The target is a lipocalin-like domain-containing protein.

Target sequence: MLTVVAFTTMSCSEDDNNNNNNAAANLLAEELRNTAASGTWRVALYEDDGQNETSDYNGYAFTFAADGMLTATNGTNTVTGTWSVSVDSSSSNSSDDDGSDDSDDVDFNIFFASPPDFEELSDDWDIVSRTDTRIELIDISGGDGSIDYLTFVKN

Starting nanobody, numbered sequentially rather than by an antibody scheme: QVQLVESGGGLVQAGDSLRLSCAASGRTISDLYMAWFRQAPGKEREFVAAILGRYGKTYYADSVRGRFTISKDNAKNTVNLRMNSLKSEDTAIYYCAADDKGPTGSLEPVEDWDYWGQGTQVTVSS

Predicted structure:
Amino acid sequence: MLTVVAFTTMSCSEDDNNNNNNAAANLLAEELRNTAASGTWRVALYEDDGQNETSDYNGYAFTFAADGMLTATNGTNTVTGTWSVSVDSSSSNSSDDDGSDDSDDVDFNIFFASPPDFEELSDDWDIVSRTDTRIELIDISGGDGSIDYLTFVKN
Amino acid sequence: QVQLVESGGGLVQAGDSLRLSCAASGRTISDLYMAWFRQAPGKEREFVAAILGRYGKTYYADSVRGRFTISKDNAKNTVNLRMNSLKSEDTAIYYCAADDKGPTGSLEPVEDWDYWGQGTQVTVSS
Repeated sequence: MLTVVAFTTMSCSEDDNNNNNNAAANLLAEELRNTAASGTWRVALYEDDGQNETSDYNGYAFTFAADGMLTATNGTNTVTGTWSVSVDSSSSNSSDDDGSDDSDDVDFNIFFASPPDFEELSDDWDIVSRTDTRIELIDISGGDGSIDYLTFVKN
Repeated sequence: QVQLVESGGGLVQAGDSLRLSCAASGRTISDLYMAWFRQAPGKEREFVAAILGRYGKTYYADSVRGRFTISKDNAKNTVNLRMNSLKSEDTAIYYCAADDKGPTGSLEPVEDWDYWGQGTQVTVSS
């Protein structure tokens, strides 16, 4: 009863599409965008298929601009790419009625065209955790279960 | 220090459903990487499913995808495995596992998981 009025003001047409899960995913996505867009960030962990490559990004400060521009600079070199946070309603679900957040629907997207060290950060990353100063991302290959990790920590 | 205790195992018939639970103590599960593994008689322990980190990213072995669902209950500090459409080849001891930092390279190697329960037996008769 208490949630019916608030729920119906937005949309009732997606009841069979897990509208509550989409609403939770949209809230998480908005919070993630706001967190990332504040301040500058450094790579605290990048692990590519079991190989720790974090040191490749030493000295780089990352800026996730609200307009979707992503800039990494170490004061000498500047690399520009794009970022976004999207909600993918077709991904796997966790709809077991357990009340869990449905973060499987939220992607943290990063794209750099070059150079190779930054191009390899390009992916549709899944979020593992977020605080005001830490964003932990993961990418799991569906084929063999291999894992990439990417963690940003605020400067 | 994390302690894990599995429950919910038993004897069922093929096609039945069963729900396993893993109660964690010593830490909250919200920040842990958690998984279920299983070990059939005469075989090595194999990965079944994982639920990762605060937001609950899930991953399943191919043999159980679509039939099993891993989930967490933060209020009870438990991780659950709902097993539907059980088959005789699902007969195994099921183990709950947890890790603070997440596995390196892949989810499936047993050596990458620091904490283990003692297991619960699931037997599926044909």

All structures and changes in binding described here are computed predictions, and none has been confirmed by measurement.

Problem: G105, in the binder's CDR3 loop, shares a backbone hydrogen bond with target I147. What does G105Q do?

Solution: The replacement is predicted to be damaging, so the starting design remains the current lead. The variant cannot be placed reliably on the target, leaving no contacts to explain why.

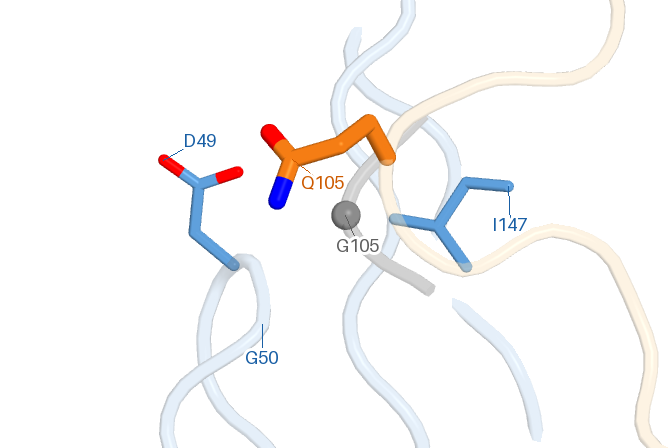
G105Q beside target D49, G50 and I147, with the old side chain gray, the new one orange and target residues blue. Dashes in these pictures mark polar contacts in a single prediction; the text counts only contacts that most of the models share.

Problem: In CDR2, K57 forms a salt bridge with target D126, while T104 in CDR3 touches target G50. How do K57I and T104S fare together?

Solution: The pair is predicted to be strongly beneficial and becomes the current lead. I57 contacts target S103, D126 and I138, and S104 hydrogen-bonds to target E47. Added hydrophobic contact and the new bond may outweigh the lost salt bridge, though neither replacement can be credited alone.

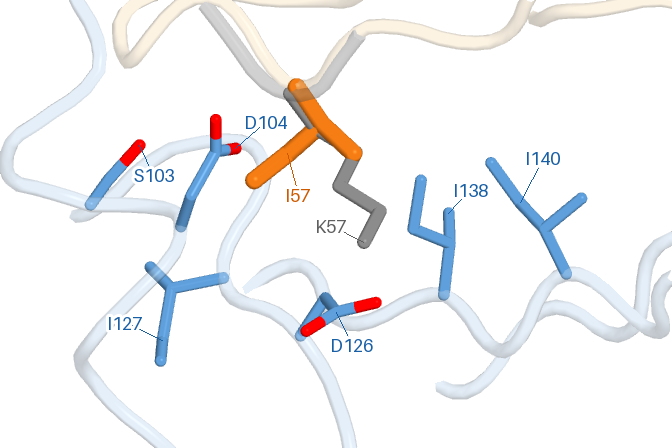
K57I with nearby target residues, including S103, D126 and I138.

Problem: CDR3 residue E108 now rests against target D144. What happens with E108Y?

Solution: This variant is predicted to be advantageous and is carried forward. Y108 lies against both D144 and G145 in the target loop. It probably relieves repulsion between two acidic side chains while offering a broader contact surface.

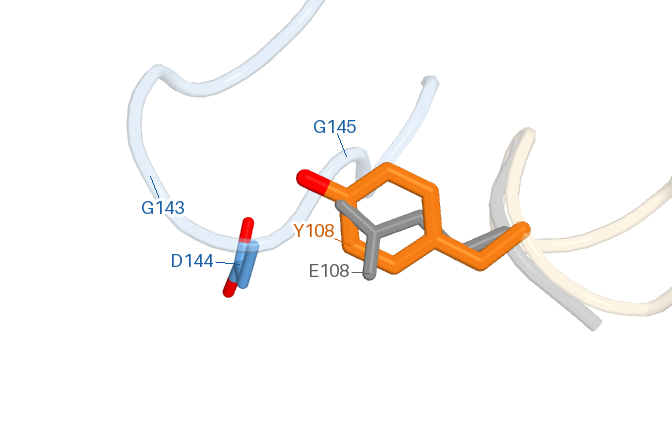
E108Y beside target G143, D144 and G145.

Problem: S106 in CDR3 hydrogen-bonds to the backbone of target G145. What is the effect of S106N?

Solution: Predicted to be beneficial, it joins the current lead. N106 bonds to the backbone of target D144 and touches G145, while binder L107 regains a contact with target I147. The longer amide may suit the spacing of this loop better.

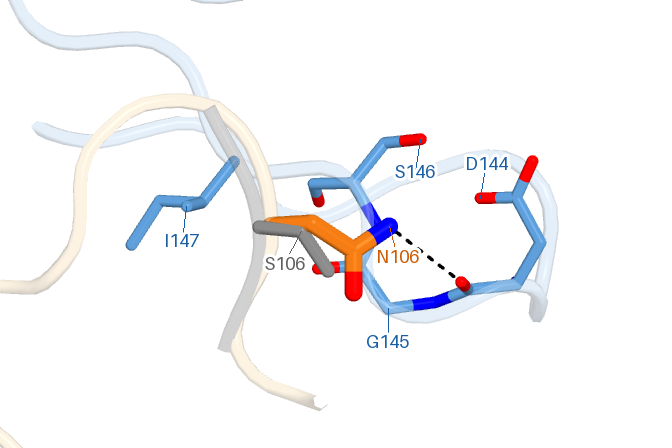
S106N alongside target D144, G145, S146 and I147.

Problem: L107 in CDR3 touches target I147 and pairs backbone to backbone with target G145. How does L107Y fare?

Solution: It is predicted to be severely deleterious and is dropped. Y107 contacts target I140, G145 and I147 but loses the backbone bond, and binder L52 and I57 both lose target I138. The bulky ring may shift how the nanobody sits.

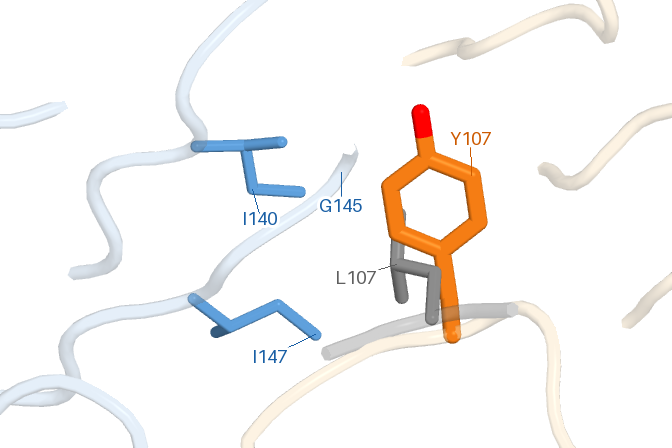
L107Y among target I140, G145 and I147.

Problem: L107 therefore keeps its contacts with target G145 and I147. What about its isomer, in L107I?

Solution: The variant is predicted to be damaging, so leucine stays. I107 preserves the backbone bond and touches both target residues, yet binder L52 and I57 again lose target I138. Shape, as well as size, seems to matter here.

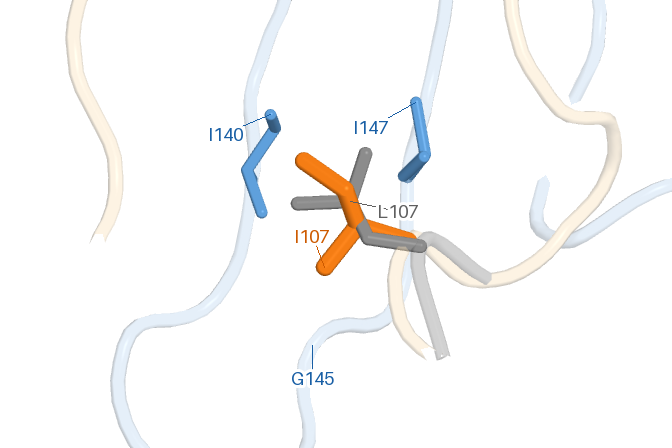
L107I with target I140, G145 and I147.

Problem: Y59 in CDR2 lies against target I140 and G145 and hydrogen-bonds to the backbones of G143 and G145. Binder N106 bonds to target D144. What follows from Y59Q with N106S?

Solution: The combination is predicted to be highly damaging and is set aside. Q59 retains only target I140, and S106 returns to target G145. Undoing the helpful asparagine probably explains part of the decline, and losing tyrosine's hold on the loop may add to it.

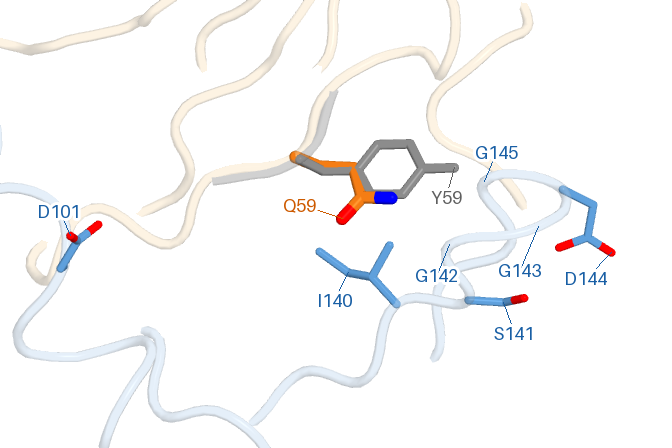
Y59Q beside the target stretch from I140 to G145.

Problem: G53 in CDR2 only grazes target V128, whereas N106 engages target D144 and G145. What do G53F and N106H do together?

Solution: They are predicted to be strongly deleterious, and the current lead stands. No reliable arrangement of the complex emerges. Either new ring might crowd the interface, but there are no contacts to show this.

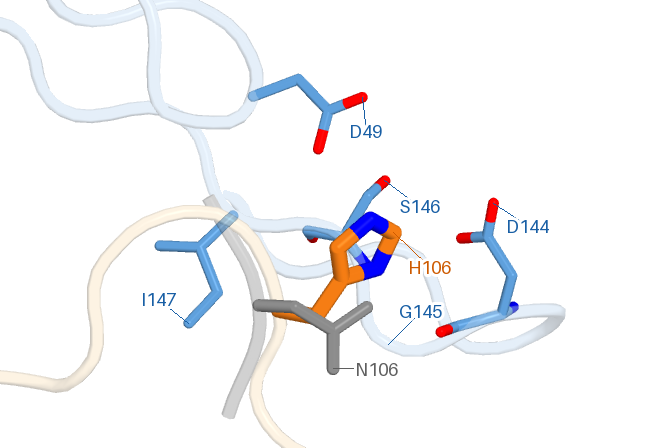
N106H near target D49 and D144 through I147.

Problem: Two binder residues hydrogen-bond through their backbones, R54 in CDR2 to target V128 and G105 to target E47 and I147. How does R54I with G105V turn out?

Solution: Predicted to be severely damaging, this variant is discarded. I54 keeps its bond and touches target S129, while V105 holds target I147 but loses E47. Both CDR2 contacts with target I138 also disappear. Given the G105Q result, limited room at position 105 is plausible, although R54I may contribute.

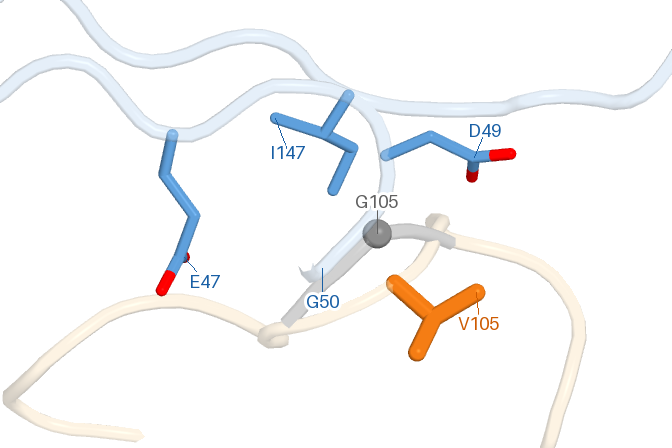
G105V beside target E47, D49, G50 and I147.

Problem: Y55 in CDR2 nestles against target L28, I127, V128 and S129, and N106 bonds to target D144. What comes of Y55F plus N106S?

Solution: The pair is predicted to be deleterious and is not kept. F55 retains the ring's contacts and adds others, including backbone bonds to target S103 and V128. However, S106 switches to target G145 and binder L107 loses target I147. The return to serine could explain the decline, leaving phenylalanine's own effect uncertain.

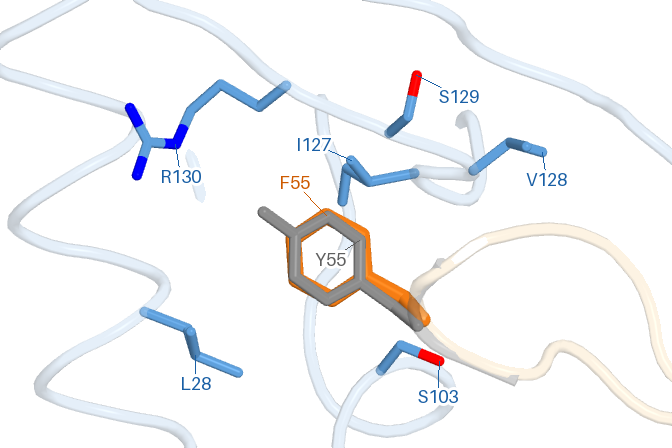
Y55F among target L28, S103 and I127 through R130.

Problem: L52 in CDR2 touches I138 on a target strand. What does L52I change?

Solution: The replacement is predicted to be damaging, so L52 remains. I52 contacts target V128 instead, and binder I57 also trades target I138 for I127 and V128. Branching closer to the backbone may draw CDR2 away from a useful hydrophobic contact.

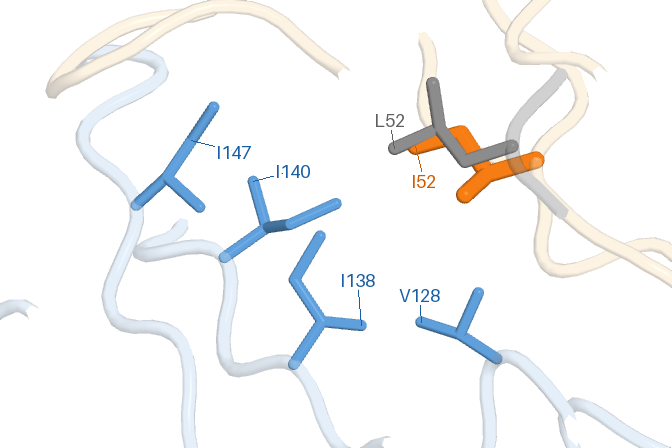
L52I with target V128, I138, I140 and I147.

Problem: Y33 in CDR1 meets target Y149, while Y55 covers the target patch around L28 and I127. How do Y33W and Y55D fare?

Solution: Together they are predicted to be highly deleterious, and both tyrosines stay. W33 adds target V128 and I138. D55 gains backbone bonds but gives up target L28 and I127. Placing a charge beside this largely hydrophobic patch is probably costly, though the larger tryptophan could also be responsible.

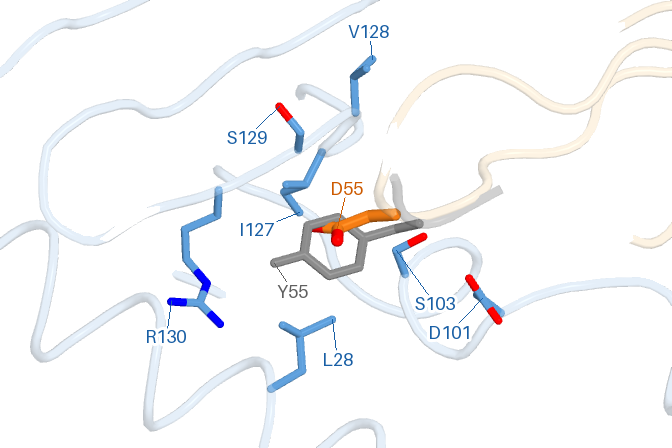
Y55D with surrounding target residues, including L28, I127, V128 and S129.

Problem: The backbone of binder G105 bonds to target E47 and I147. What happens when G105A adds a methyl group?

Solution: Even this is predicted to be severely damaging, so glycine is retained. A105 keeps the bond to target I147 and touches D49, but both it and binder S104 lose their bonds to target E47. Together with the glutamine and valine variants, this suggests the loop needs glycine's small size or backbone freedom.

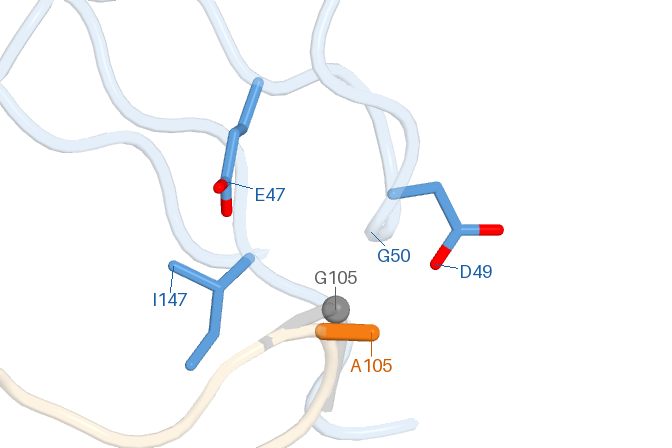
G105A near target E47, D49, G50 and I147.

Problem: Binder I57 sits against target D126 and I138, and N106 against target D144 and G145. What results from I57L with N106S?

Solution: The variant is predicted to be strongly deleterious and is left behind. L57 contacts target S103, D104, D126 and V128, but neither it nor binder L52 reaches target I138. That loss may compound the cost of S106, which again bonds to target G145.

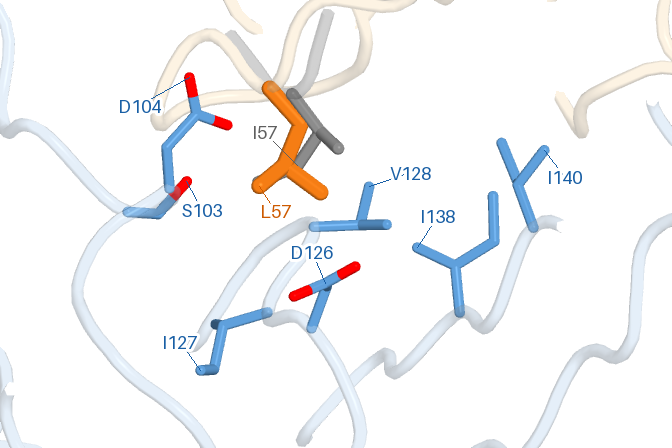
I57L among target residues including S103, D104, D126, V128 and I138.

Problem: Binder S104 hydrogen-bonds to target E47 and the backbone of G50, and N106 to the backbone of target D144. What do S104K and N106Q bring?

Solution: They are predicted to be highly damaging, leaving the current lead unchanged. K104 forms a salt bridge with target E47 and Q106 touches target G145 and S146, but the bonds to G50 and D144 vanish. The longer side chains may overshoot those backbone partners, although their effects cannot be separated.

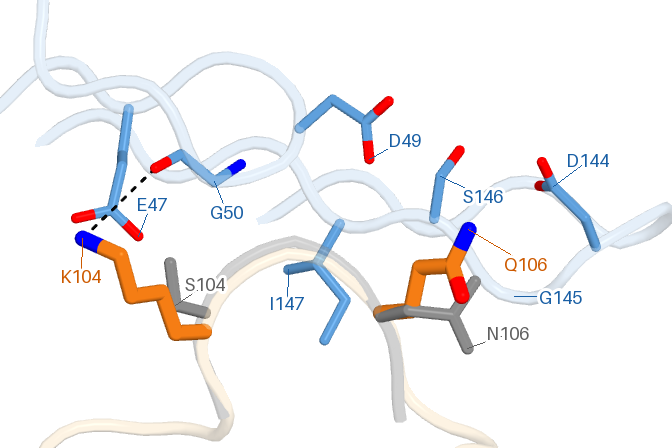
S104K and N106Q with target E47, D49, G50 and D144 through I147.

The best design overall carries K57I, T104S, S106N and E108Y. It is predicted to bind far better than the starting nanobody, and its interface is modelled with confidence.

Final sequence: QVQLVESGGGLVQAGDSLRLSCAASGRTISDLYMAWFRQAPGKEREFVAAILGRYGITYYADSVRGRFTISKDNAKNTVNLRMNSLKSEDTAIYYCAADDKGPSGNLYPVEDWDYWGQGTQVTVSS

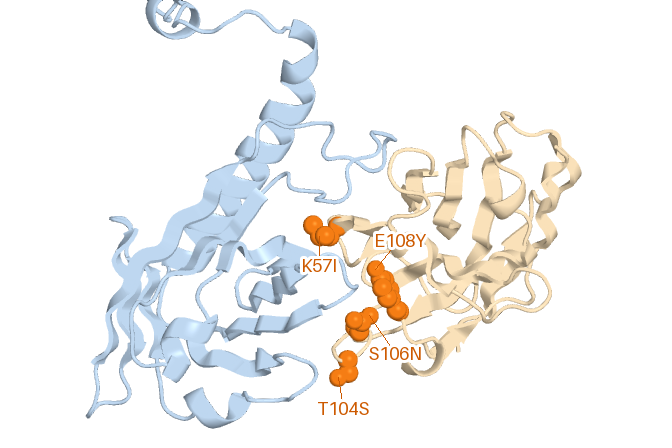
The final complex, with the target pale blue, the binder pale orange and side chains that differ from the start as orange spheres.

The predictions favor a binder that covers the target's strands with well-fitted hydrophobic side chains and hydrogen-bonds to its loops. In CDR2, that means L52 and I57 against target I138, an aromatic ring at 55 over target L28 and I127, and Y59 reaching the backbone of target G143 and G145. Binder Y33 and the backbone of R54 add contacts with target Y149 and V128.

In CDR3, they favor a small polar serine at 104, glycine at 105, asparagine at 106, leucine at 107, and tyrosine rather than an acid at 108, beside target D144. They argue against adding a side chain at 105 or swapping leucine for isoleucine at 52 or 107. Less certainly, because these came in pairs, they disfavor leucine at 57, loss of the ring at 55 or 59, and longer side chains at 104 and 106.